The target is the high-affinity zinc uptake system ATP-binding protein ZnuC, from Collinsella.

Target sequence: METPIEICDLSFSYGSVPVLAHCSLIIAHGQAVILSGENGAGKSTLLKLALGELVPQQGDALLFGTPAHSFTDWHRVGYVPQRAGGSYDRFPATVAEIVAANRYALGHSQRRGSHAAALQALELVGLVDHANSLIGELSGGQQQRALLARALVNHPELLVLDEPTSGLDRSSVDEFIEVMATLMRDPERVVLMVSHDLERLEGLEADRIVLSQGVIHHA

Starting minibinder sequence: METEQDKKKRAILIKELKKLIKLVEKEVKDKKMKKKLKDFLKRLLEKAEAKDPEYSLMDLTTIGRTAAVILLAKYGIDFTEFMKKLR

All structures and binding outcomes described here are computed rather than measured.

## Design 1: E54I

Does the binder substitution E54I enhance binding to the target?

Prediction: No, binding is about the same as for the starting design, which remains the reference, the best design so far. In a binder loop, E54 forms a salt bridge with target R83, whereas isoleucine finds no lasting partner. The bridge may be dispensable, or new contacts elsewhere may offset its loss.

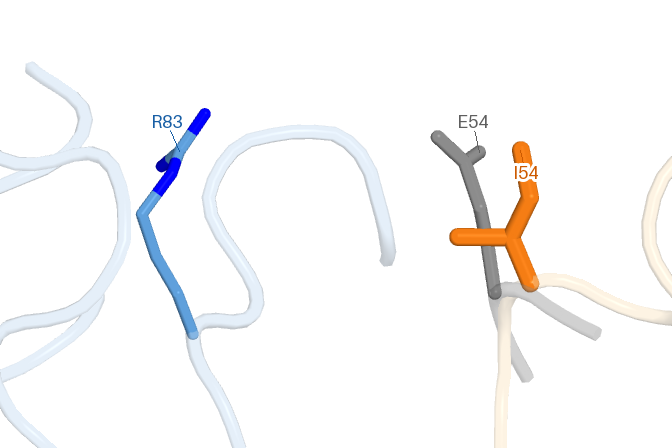
E54I beside target R83, with the old side chain in gray, the new one in orange and the target in blue. Only one of the repeated predictions is pictured each time, with dashes for its possible hydrogen bonds; some don't hold up in repeat predictions, and the text doesn't count them.

## Design 2: F40L and T61V

Are F40L and T61V together bad news for binding?

Prediction: Yes, very bad news. In the reference, F40 of binder helix 2 rests against target Y88 and F91, while T61 of helix 3 has no consistent target contact. Leucine may fit that aromatic patch less well, but the variant cannot be placed reliably on the target, and neither substitution is tested alone.

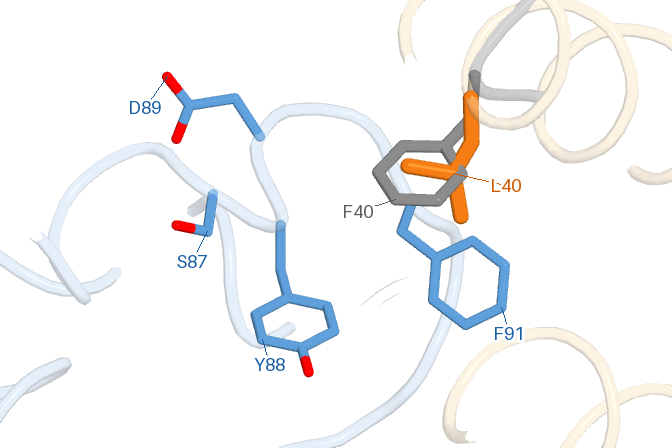
F40L, overlaid on the reference pose, with target S87, Y88, D89 and F91.

## Design 3: K36T

Does K36T favour or disfavour binding?

Prediction: It disfavours binding. Both lysine and threonine at this helix 2 position touch target P92, so the contacts offer no clear explanation. The shorter threonine may present less nonpolar surface to the proline ring.

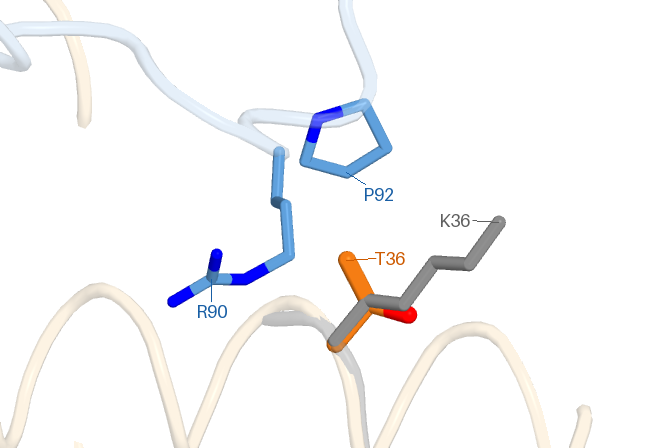
K36T with target R90 and P92.

## Design 4: F40L and M58Y

Does combining F40L with M58Y enhance binding?

Prediction: No, it greatly reduces binding. In the reference, M58 of helix 3 lies against target K48, E53 and Y79, where a rigid tyrosine might fit poorly. The variant's placement is too uncertain to assign new contacts. F40L is shared with design 2, which casts suspicion on it without isolating its effect.

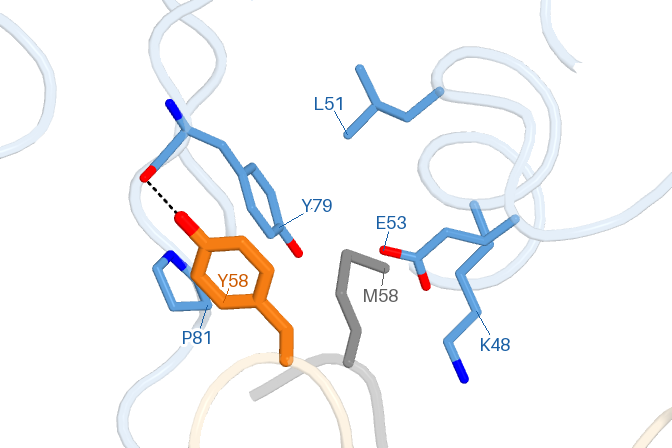
M58Y with target K48, L51, E53, Y79 and P81.

## Design 5: Q5Y

Is Q5Y bad news for binding?

Prediction: Yes, it is bad news. Q5, in binder helix 1, only grazes target E53, L54 and V55. Tyrosine settles against target E53, and binder D59 gains a hydrogen bond to target Y79. These added contacts do not account for the decline.

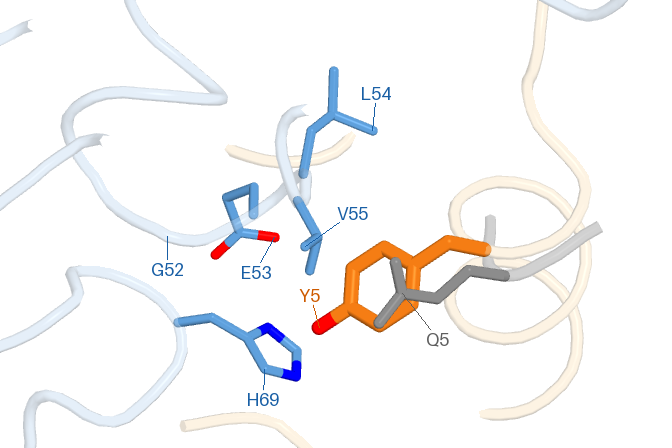
Q5Y with target G52, E53, L54, V55 and H69.

## Design 6: L37W

Does L37W favour or disfavour binding?

Prediction: It strongly favours binding, and this design becomes the reference. Tryptophan in helix 2 meets the same target residues as leucine, F91 and P92, but its broad ring probably covers them more fully.

Elsewhere, binder I63 gains contact with target F91 as binder A67 loses it. Binder T3 reaches target L54, and binder D59 hydrogen-bonds to target S87.

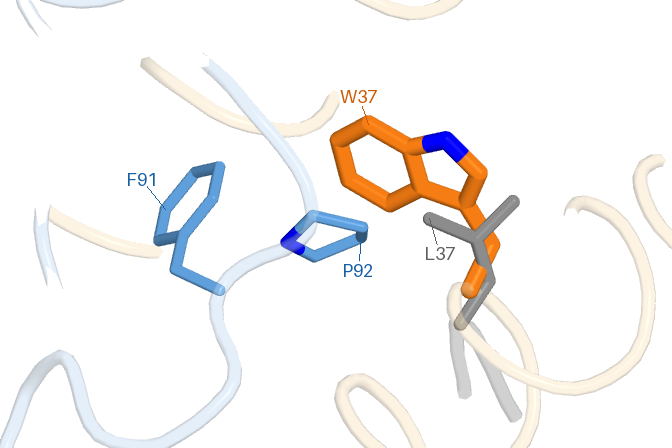
L37W with target F91 and P92.

## Design 7: K36W and E54W

Do K36W and E54W together enhance binding?

Prediction: No, binding is essentially unaltered. Binder W36 keeps lysine's contact with target P92, adds target L134 and hydrogen-bonds to the backbone of target R90. Where binder E54 only skims target A84 and G85, W54 leans on the first and hydrogen-bonds to the backbone of the second. The extra contacts bring no net predicted gain, and the reference stands.

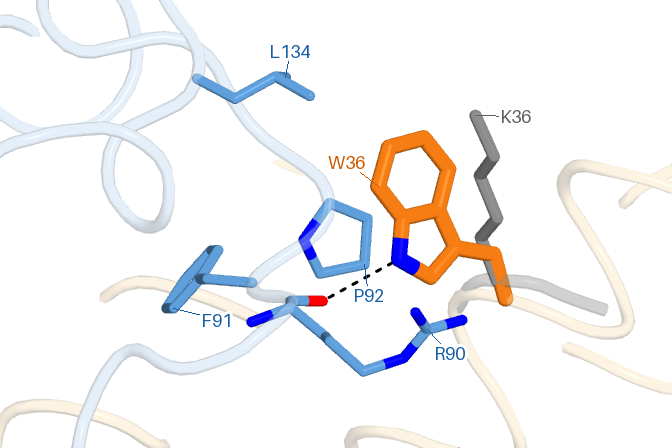
K36W with target R90, F91, P92 and L134.

## Design 8: W37L and V69Y

Is pairing W37L with V69Y bad news for binding?

Prediction: Yes, very bad news. Back to leucine, binder position 37 retains target P92 but loses F91. In helix 3, Y69 touches target A101 and Y104 just as valine does. Given design 6, removing tryptophan is the likely main cause, and the tyrosine's own effect is unknown.

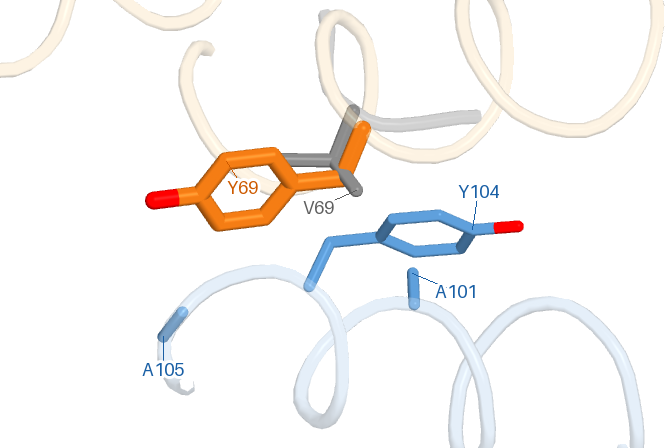
V69Y with target A101, Y104 and A105.

## Design 9: K47Y and K74Y

Do K47Y and K74Y together favour or disfavour binding?

Prediction: They disfavour binding. K74, in binder helix 3, forms a salt bridge with target E97; tyrosine stays in contact but has no positive charge to offer. Position 47 in helix 2 only brushes target G86 with either side chain. The lost charge pair is a plausible cause, though the substitutions are not separated.

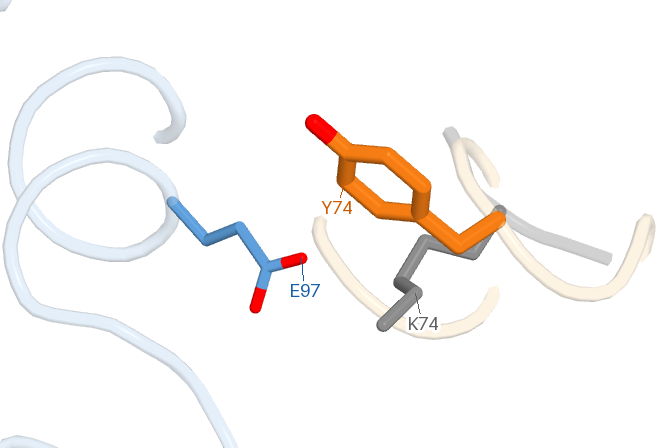
K74Y with target E97.

## Design 10: D6E and D59L

Does the variant with D6E and D59L enhance binding?

Prediction: Yes, it enhances binding, and both substitutions enter the reference. In helix 1, the longer E6 preserves aspartate's salt bridge with target K48 and also reaches target L54. In helix 3, L59 trades a hydrogen bond to target S87 for contact with target P81 and A84, nonpolar partners suited to leucine. Either change, or both, could supply the gain.

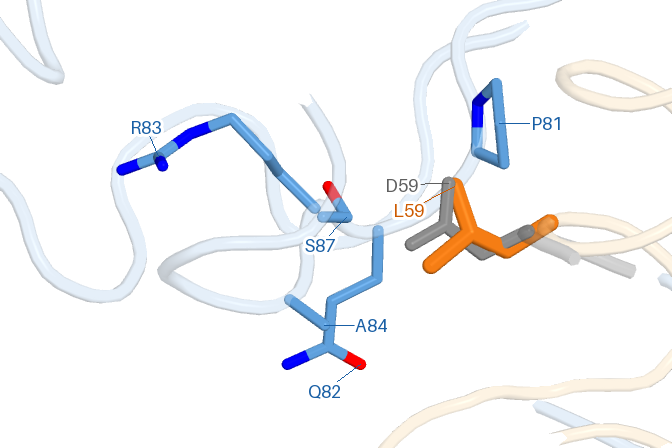
D59L with target P81, Q82, R83, A84 and S87.

## Design 11: R43E and F79I

Are R43E and F79I bad news for binding?

Prediction: No, together they are good news, and this design becomes the reference. R43 in helix 2 holds a positive charge near target R90, and glutamate turns that likely repulsion into a salt bridge. In a binder loop, I79 sits against target Y104, whereas F79 has no stable target contact. Both changes make chemical sense, but neither can be credited alone.

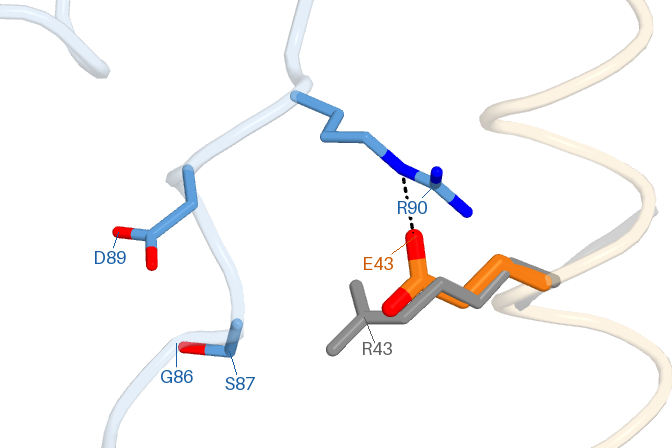
R43E with target G86, S87, D89 and R90.

## Design 12: K36I

Does K36I favour or disfavour binding?

Prediction: It does neither, so lysine stays. Isoleucine maintains the contact with target P92, suggesting that this position needs some hydrocarbon surface more than a charge. Isoleucine branches near the backbone as threonine does, so branching alone is unlikely to explain design 3, although the reference has since changed.

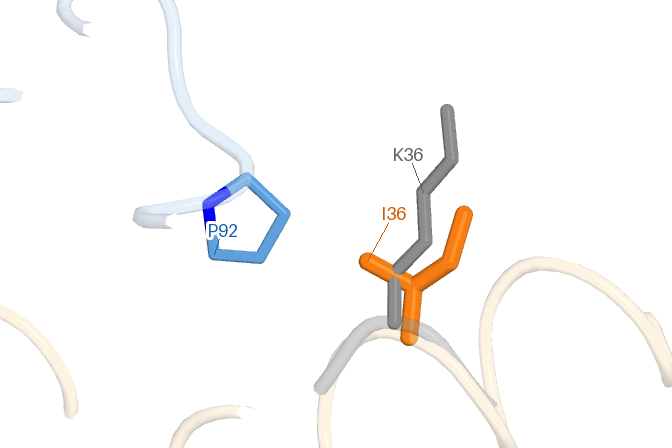
K36I with target P92.

## Design 13: Y55V and I63V

Do Y55V and I63V together enhance binding?

Prediction: No, binding is about the same, and neither is kept. Valine at loop position 55 largely gives up tyrosine's contact with target A84 and S87. In helix 3, V63 still meets target Y88 and F91. A new hydrogen bond from binder K47 to the backbone of target G85 may compensate for the smaller side chains.

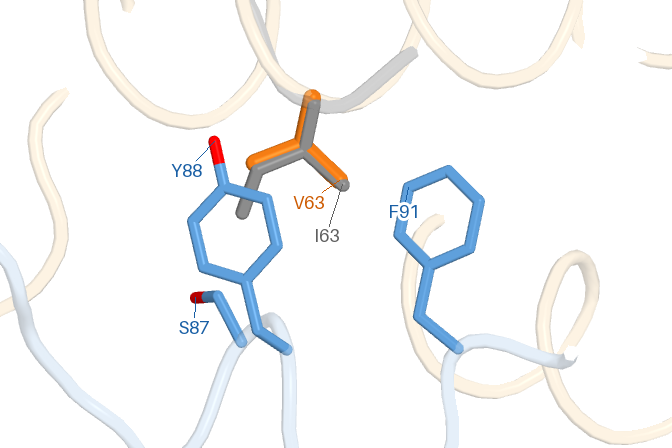
I63V with target S87, Y88 and F91.

## Design 14: T3V and E54W

Is T3V with E54W bad news for binding?

Prediction: No, it is neither good nor bad, and the reference stands. In the binder's opening loop, V3 keeps threonine's contact with target Y14 and exchanges target L54 for F12, perhaps an even trade. Binder position 54 hardly reaches target A84 with either side chain.

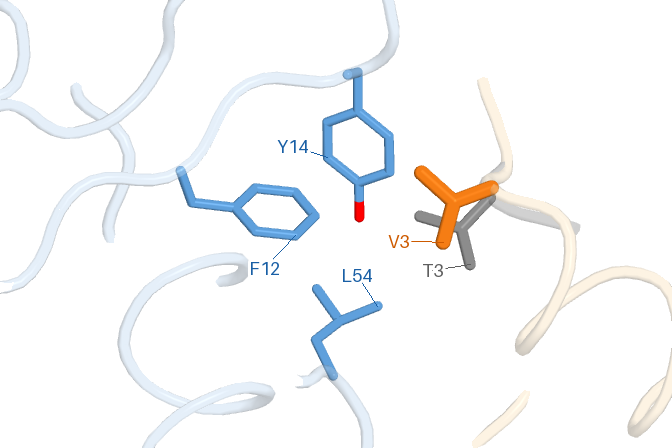
T3V with target F12, Y14 and L54.

## Design 15: E54L

Does E54L favour or disfavour binding?

Prediction: It does neither, so glutamate stays. Leucine makes the same glancing contact with target A84. Together with the isoleucine and tryptophan variants, this suggests that binder position 54 contributes little.

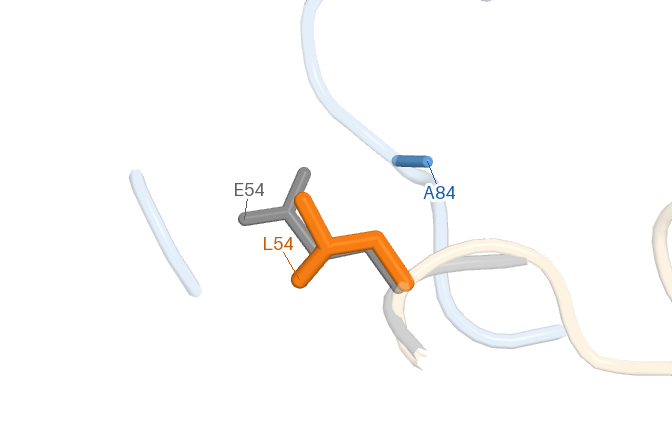
E54L with target A84.

## Design 16: L72F

Does L72F enhance binding?

Prediction: No, binding is effectively unaltered, and leucine is retained. L72 in helix 3 only just reaches target Y104, and phenylalanine makes no persistent target contact. There seems to be little interaction here to lose.

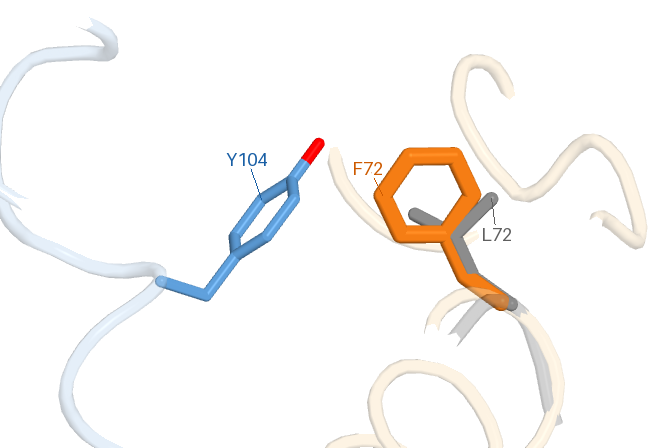
L72F with target Y104.

## What the target wants

The best overall is design 11, which carries D6E, L37W, R43E, D59L and F79I. It is predicted to bind far better than the starting design, with a confidently modelled interface.

Final sequence: METEQEKKKRAILIKELKKLIKLVEKEVKDKKMKKKWKDFLKELLEKAEAKDPEYSLMLLTTIGRTAAVILLAKYGIDITEFMKKLR

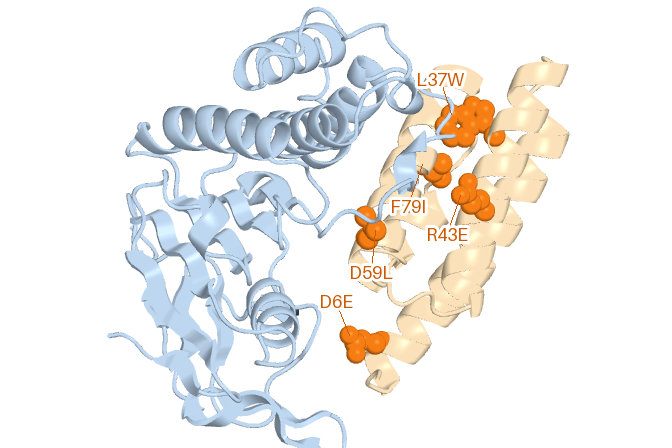
The final complex, with the target in pale blue, the binder in pale orange and side chains that differ from the start as orange spheres.

The predictions favour broad nonpolar coverage of target F91 and P92. Tryptophan at binder position 37 has the clearest support, and phenylalanine at 40 appears worth preserving. Binder I63, A67 and I70 also gather around target F91, while binder V69 and I79 cover target Y104, and binder L59 covers target P81 and A84.

Around these patches, the predictions favour complementary charges: binder E6 with target K48, binder E43 with target R90, and binder K74 with target E97. The evidence for these, as for L59 and I79, comes from paired substitutions.

On the binder, the predictions argue against leucine at 37, threonine at 36 and tyrosine at 5. Less directly, they also discourage leucine at 40, a positive charge at 43 and loss of the charge at 74. Position 54 tolerates varied side chains, but hydrophobic replacements there, like a larger side chain at 72, bring no predicted benefit.